The target was a NIF system FeS cluster assembly NifU N-terminal domain-containing protein from Sphingomonadales, or possibly one domain of it. Its binding site combined helices, strands and connecting loops, and the binder was an antibody Fv.

Target sequence: MSNALYNDAILRLATDNPIDERLPNPQGTSEKRSPICGSRVTVDVNLGAAGRVSEAGMLVRACALGQASSSLLAGNIIGRTPEELAVARDALTGWLARTGELPDWPGLDVLAPALDYHARHASIRLAFEAAAEAAANAQAQTKTGD

Starting Fv: VH: QVQLQESGPGLVKPSETLSLTCTVSGFSLEDGDLHWVRQAPGKGLEWLGVIVGGEYTLYNTPFTSRLTISVDTSKNQFSLKLSSVTAADTAVYYCARVHNMESYHWGQGTLVTVSS VL: EIVLTQSPDFQSVTPKEKVTITCRASQSVRKRLHWYQQKPDQSPKLLIKHTSELQSGIPSRFSGSGSGTDFTLTINSLEAEDAATYYCQQQKLIASTFGQGTKLEIK

Predicted structure:
Amino acid sequence: MSNALYNDAILRLATDNPIDERLPNPQGTSEKRSPICGSRVTVDVNLGAAGRVSEAGMLVRACALGQASSSLLAGNIIGRTPEELAVARDALTGWLARTGELPDWPGLDVLAPALDYHARHASIRLAFEAAAEAAANAQAQTKTGD
Amino acid sequence: QVQLQESGPGLVKPSETLSLTCTVSGFSLEDGDLHWVRQAPGKGLEWLGVIVGGEYTLYNTPFTSRLTISVDTSKNQFSLKLSSVTAADTAVYYCARVHNMESYHWGQGTLVTVSS
Amino acid sequence: EIVLTQSPDFQSVTPKEKVTITCRASQSVRKRLHWYQQKPDQSPKLLIKHTSELQSGIPSRFSGSGSGTDFTLTINSLEAEDAATYYCQQQKLIASTFGQGTKLEIK
């Protein structure tokens, strides 16, 4: 069992988020906060005509683990459906709780050192929680009138 | 609220070890990144190093052979030791904390003079 | 290591005029750049974080802009109290770095 929480891979992810600004008028947005450590993540989503994420925005105020998780989300959110984001959120939650396998989302295995650091799990989940809700909100807006 | 206070001797002799302590309150030393920065008289700000999560250290390259940053969680303190000092190490030394990768929360700074 | 280069190193300025200070990074820091004001014998004072976020208590005449490698601090109507040295700082990396400083003096 490793006691080391941080390593070079986590710290590189934390500083390498490809999404570094908010969307000006997003179809959906969500902000999630951790009540324990004060971390917060905002995700903005625009859906394209096929109902897949066409643009995304982010604002991330989190420890290195929350920053790294946000970067992993950001690297793969374009082209995802709201349903796929909800599945990823739930899979991440299960994996951190040790009730599910490593999610199919690219790169999440880098966060394995944090599995034994329960106080950090809320920060790790924020980006995926915010993305799923933002995408659901965008989807609901585009279905108005049905 | 979050407070940081540097302490240590104001005068250190050349070739000796500069030793400073930063006493903190309002947060756990394991929650965040703890930095040391210095400023020589009339010069700019120079980042010295950081300890992340109370365990992972990273030092500015010129200091890797002389600098040690450590924590004492039982006393809510973290410290800087800089060995083999010269007059060039005369500076105001600041400790600082970063929480959630926001901006620095700075201490007041303490002047250390290296002189015989 | 990310090197920050400020321009100019020194500027003598007239009150009420617009002042522009630039900071150029050797590689992209995206939006993770901060501006500080430092007066003699004082600690650095944060003016703007994350490129353009003006801090509470800082006059609205200060603003920041830029992204990637090129950043600007603007003082729209200079006041005498703004005579100070200004530093940019990057936090793209945990190993942070500072620009060399820009000293503003009042004519």

The site included a largely nonpolar patch at Y6, L11 and T15, exposed backbone around C37, A62 and C63, and charged side chains such as D20, R40 and R61. Binder residues are marked HC (heavy chain) or LC (light chain) and numbered sequentially along each chain, while target residues carry no prefix. All structures and changes in binding came from computed interfaces, and none was measured. Each mutant was made from the incumbent, the best design so far, and compared with it.

## HC D31→Y + HC N100→Y

HC D31 had no steady contact with the target. HC N100, in CDR-H3, hydrogen-bonded to S39 and the backbone of C37, A62 and C63, and lay against R61. In the prediction, the double change seemed to hurt badly. The mutant could not be placed reliably on the target. A bulky ring probably could not reproduce the asparagine's hydrogen bonds, although the two substitutions were not separated.

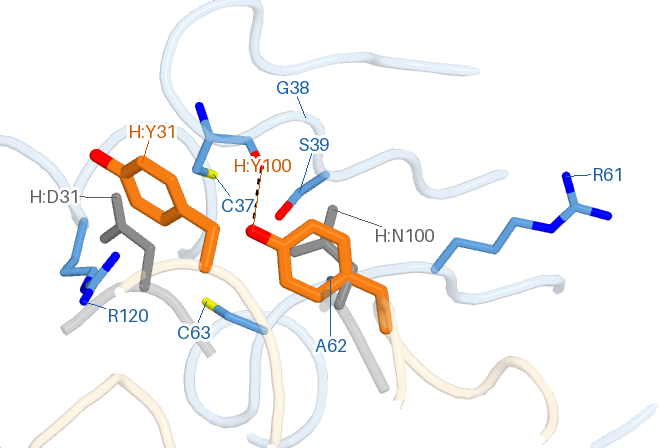
HC N100→Y and HC D31→Y, with old side chains in gray, new ones in orange, and target residues including C37, S39, R61 and C63 in blue. The close-ups each come from a single predicted structure, whose polar contacts are dashed; only those that persist from model to model count as bonds in the text.

## HC V52→I

HC V52, in CDR-H2, rested against Y6. Within the binder, this change increased predicted affinity for the target, and the mutant became the incumbent. Isoleucine kept the Y6 contact and also reached L11, suggesting that its extra carbon filled the nonpolar patch better. Elsewhere, HC Y56 gained packing against N7 and LC I94 against T15, while HC N100 lost its packing against S39.

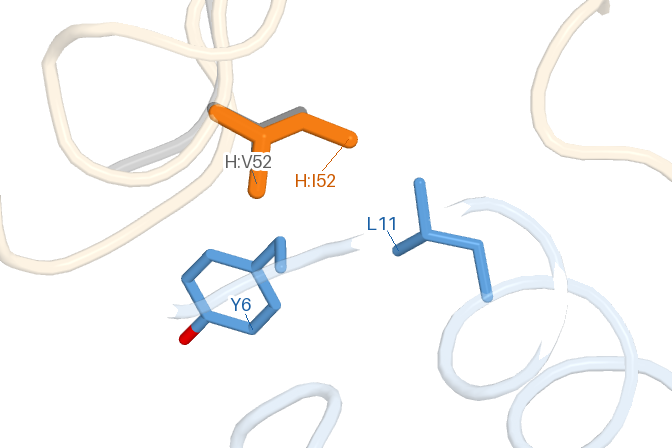
HC V52→I beside target Y6 and L11.

## HC E30→L + LC E53→Y

HC E30, in CDR-H1, only grazed R120, whereas LC E53, in CDR-L2, formed a salt bridge with R61. This variant was predicted to be a weaker binder than the incumbent. The leucine still grazed R120, but the tyrosine found no lasting contact. Loss of the charge pair was the likeliest cause, though neither substitution was tested alone.

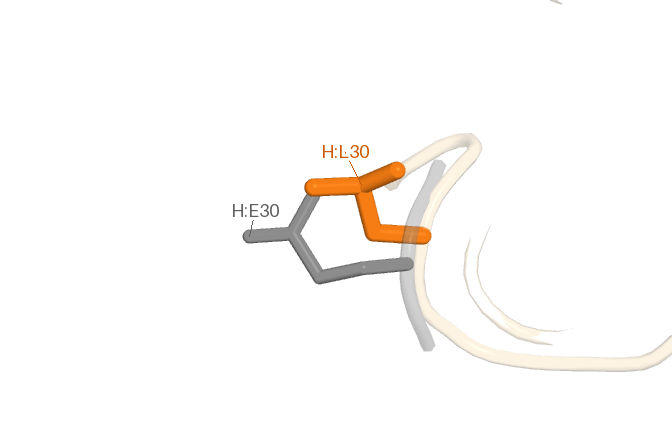
HC E30→L, with no target residue close enough to be drawn.

## HC G53→M

HC G53, in CDR-H2, made only glancing contact with Y6. The change to methionine seemed to hurt modelled binding. No dependable bound structure emerged. The loop may have lacked room for a side chain here, or needed a backbone conformation that glycine adopts most easily.

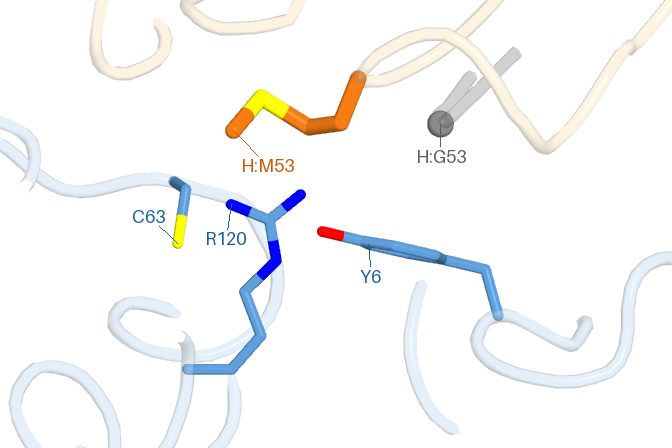
HC G53→M with target Y6, C63 and R120.

## HC L58→S

HC L58, further along CDR-H2, had no consistent partner on the target. The change decreased the binder's computed affinity. Serine had no partner either, so the contacts did not explain the result. The leucine may have supported neighbouring binder residues.

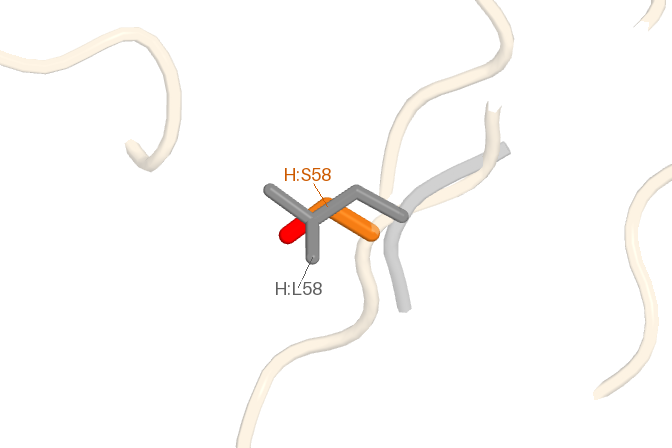
HC L58→S, with no target residue within drawing distance.

## HC N100→R

In the incumbent, HC N100 lay against R61 and A62 and hydrogen-bonded to the backbone of A62 and C63. The arginine variant was predicted to be a far weaker binder than the incumbent. Its position on the target was uncertain. Arginine was probably too long for a site suited to a small amide, and would also have brought positive charge close to R61.

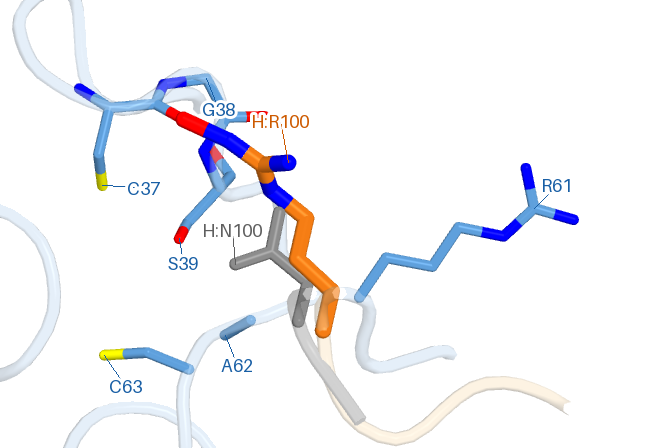
HC N100→R among target C37, S39, R61, A62 and C63.

## HC Y56→F

HC Y56, in CDR-H2, packed against Y6, N7 and L11. Removing its hydroxyl seemed to hurt predicted binding severely. The mutant gave no trustworthy bound structure to inspect. However, the tyrosine had hydrogen-bonded to D8 in the starting design, which suggested that the position needed a polar tip as well as a ring.

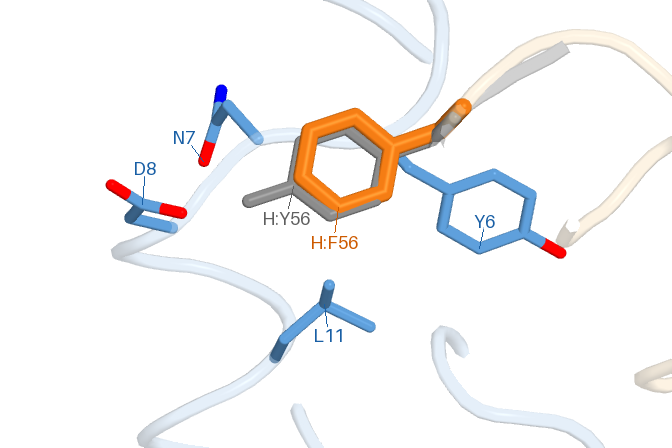
HC Y56→F with target Y6, N7, D8 and L11.

## HC E30→G + HC G53→N

Both original residues lay at the edge of the interface, HC E30 brushing R120 and HC G53 brushing Y6. Together, the changes decreased the binder's expected affinity. New contacts could not be assigned with confidence. A second loss on replacing HC G53 fitted a need for glycine there, but HC E30→G may have contributed.

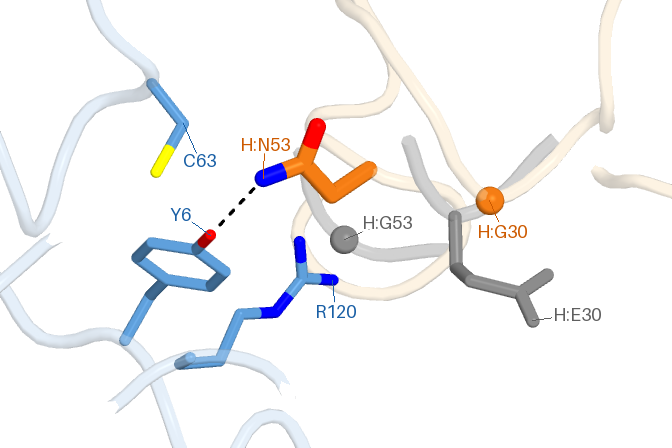
HC G53→N and HC E30→G with target Y6, C63 and R120.

## HC E102→R

HC E102, in CDR-H3, lay against R61 and formed a salt bridge with it. The arginine variant was computed to bind far more weakly than the incumbent. No reliable binding arrangement was found. Reversing the charge presumably turned attraction to R61 into repulsion.

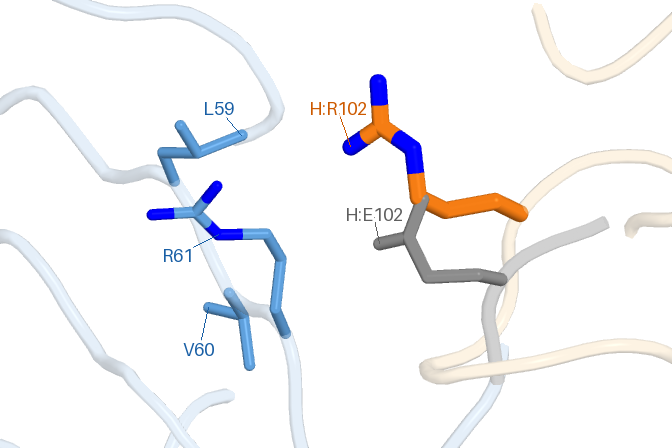
HC E102→R beside target L59, V60 and R61.

## HC E55→G + LC Q91→E

HC E55, in CDR-H2, lightly touched A4 and L5, while LC Q91, in CDR-L3, had no steady contact. The paired change seemed to help greatly in the prediction, and this mutant became the incumbent, with HC V52→I retained.

Neither new residue engaged the target steadily, but contacts shifted elsewhere. HC E102 gained a salt bridge to R40, HC N100 gained a hydrogen bond to the C37 backbone, and packing against R61 passed from HC N100 to HC M101. LC K92 lost a salt bridge to D16. The substitutions may have let CDR-H3 settle more favorably, but neither could be credited alone.

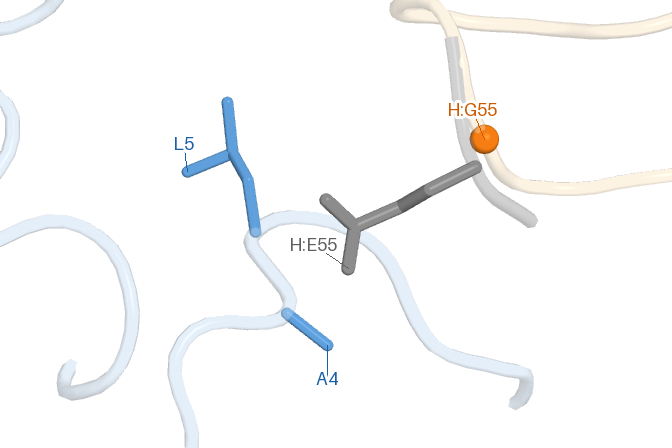
HC E55→G near target A4 and L5.

## LC R30→H + LC I94→R

LC R30, in CDR-L1, formed a salt bridge with D20, and LC I94, in CDR-L3, rested against L11 and T15. Within the binder, these changes decreased modelled affinity. Histidine held no steady contact, and the new arginine hydrogen-bonded to Q67 in place of the former packing. LC R32 lost its own bond to Q67, and HC M101 its packing against R61. The new hydrogen bond apparently did not make up for these losses.

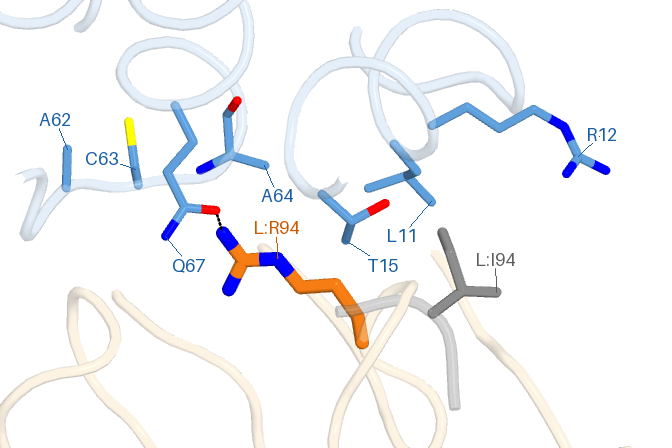
LC I94→R with target residues including L11, T15 and Q67.

## HC G54→A + HC E102→D

HC G54, in CDR-H2, had no regular target contact, while HC E102 now bridged to both R40 and R61. This variant was predicted to be a much weaker binder than the incumbent. Alanine added no contact, and aspartate kept R61 but lost R40. LC K31 also lost its packing against E21. Aspartate, one methylene shorter than glutamate, probably could not reach both arginines, though alanine may have carried its own cost.

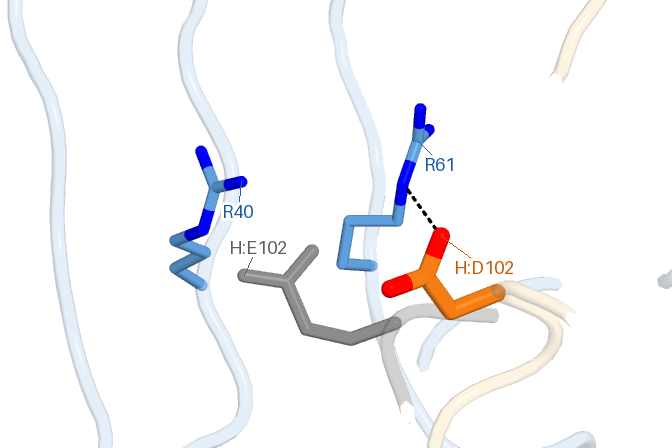
HC E102→D with target R40 and R61.

## HC N100→Y + LC R30→N

HC N100 hydrogen-bonded to the backbone of C37, A62 and C63, and LC R30 paired with D20. The combined change seemed to hurt computed binding greatly. The complex could not be modelled with confidence. The result fitted the earlier losses with large residues at HC position 100, and removing the charge opposite D20 may have added to it.

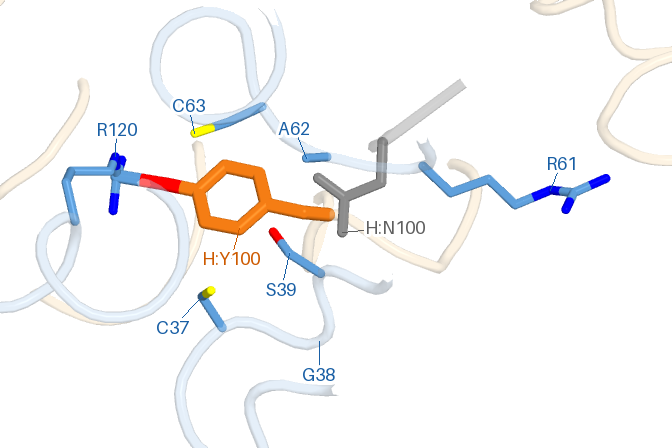
HC N100→Y with target residues including C37, R61, A62 and C63.

## HC L29→M + HC E102→D

HC L29, in CDR-H1, made no persistent contact, whereas HC E102 paired with R40 and R61. These changes sharply decreased the binder's predicted affinity. Methionine found no target partner, aspartate again held only R61, and HC M101 lost its packing against R61. The repeated loss of R40 pointed toward the shortened acid as a cause.

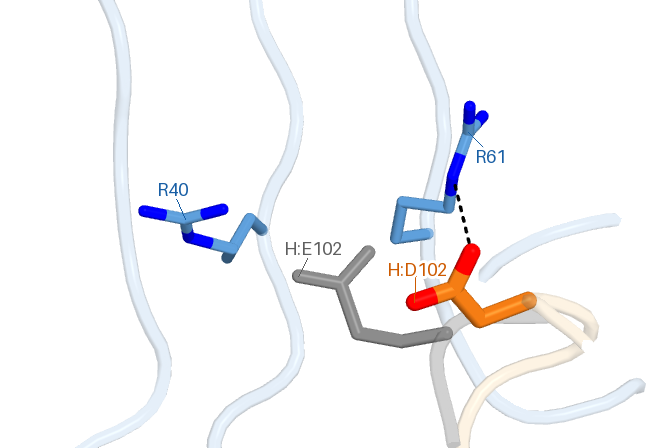
HC E102→D beside the target arginines R40 and R61.

## HC E102→D + LC Q55→E

HC E102 engaged the same two arginines, and LC Q55, in CDR-L2, had no stable contact. This variant was expected to be a weaker binder than the incumbent. The new LC glutamate gained no contact, and aspartate once more retained R61 without R40. All three aspartate mutants thus fared worse, consistent with a need for glutamate's reach. The smaller loss here was not clearly explained by the contacts.

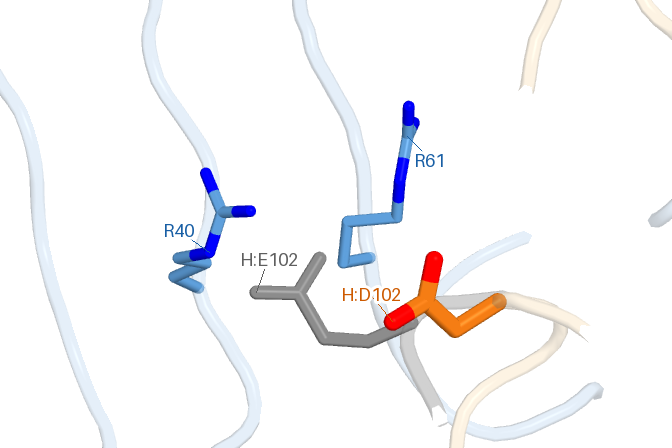
HC E102→D shown against target R40 and R61.

## What the target favored

The best design carried HC V52→I + HC E55→G + LC Q91→E. Its interface was modelled with confidence, and it was predicted to bind far better than the start.

Final Fv: VH: QVQLQESGPGLVKPSETLSLTCTVSGFSLEDGDLHWVRQAPGKGLEWLGVIIGGGYTLYNTPFTSRLTISVDTSKNQFSLKLSSVTAADTAVYYCARVHNMESYHWGQGTLVTVSS VL: EIVLTQSPDFQSVTPKEKVTITCRASQSVRKRLHWYQQKPDQSPKLLIKHTSELQSGIPSRFSGSGSGTDFTLTINSLEAEDAATYYCQQEKLIASTFGQGTKLEIK

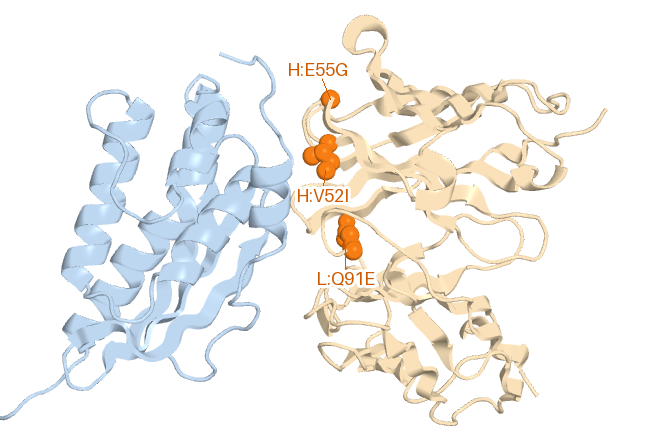
The final complex, with the target in pale blue, the binder in pale orange, and side chains that differ from the start as orange spheres.

In CDR-H3, the predictions favored a small amide, HC N100, against the backbone of C37, A62 and C63, and an acid long enough to reach both R40 and R61, HC E102. Around Y6, L11 and T15, they favored nonpolar packing from HC I52 and the ring of HC Y56, with its hydroxyl available to D8.

Evidence from paired substitutions was less direct, but supported an acid at LC 53 facing R61, an arginine at LC 30 facing D20, and a nonpolar side chain at LC 94. HC G55 and LC E91 were favored together, apparently through indirect effects.

The predictions argued against bulk at HC 100, a shorter or positive side chain at HC 102, and loss of the hydroxyl at HC 56. They also favored keeping HC G53 and HC L58, even though these made little or no contact with the target.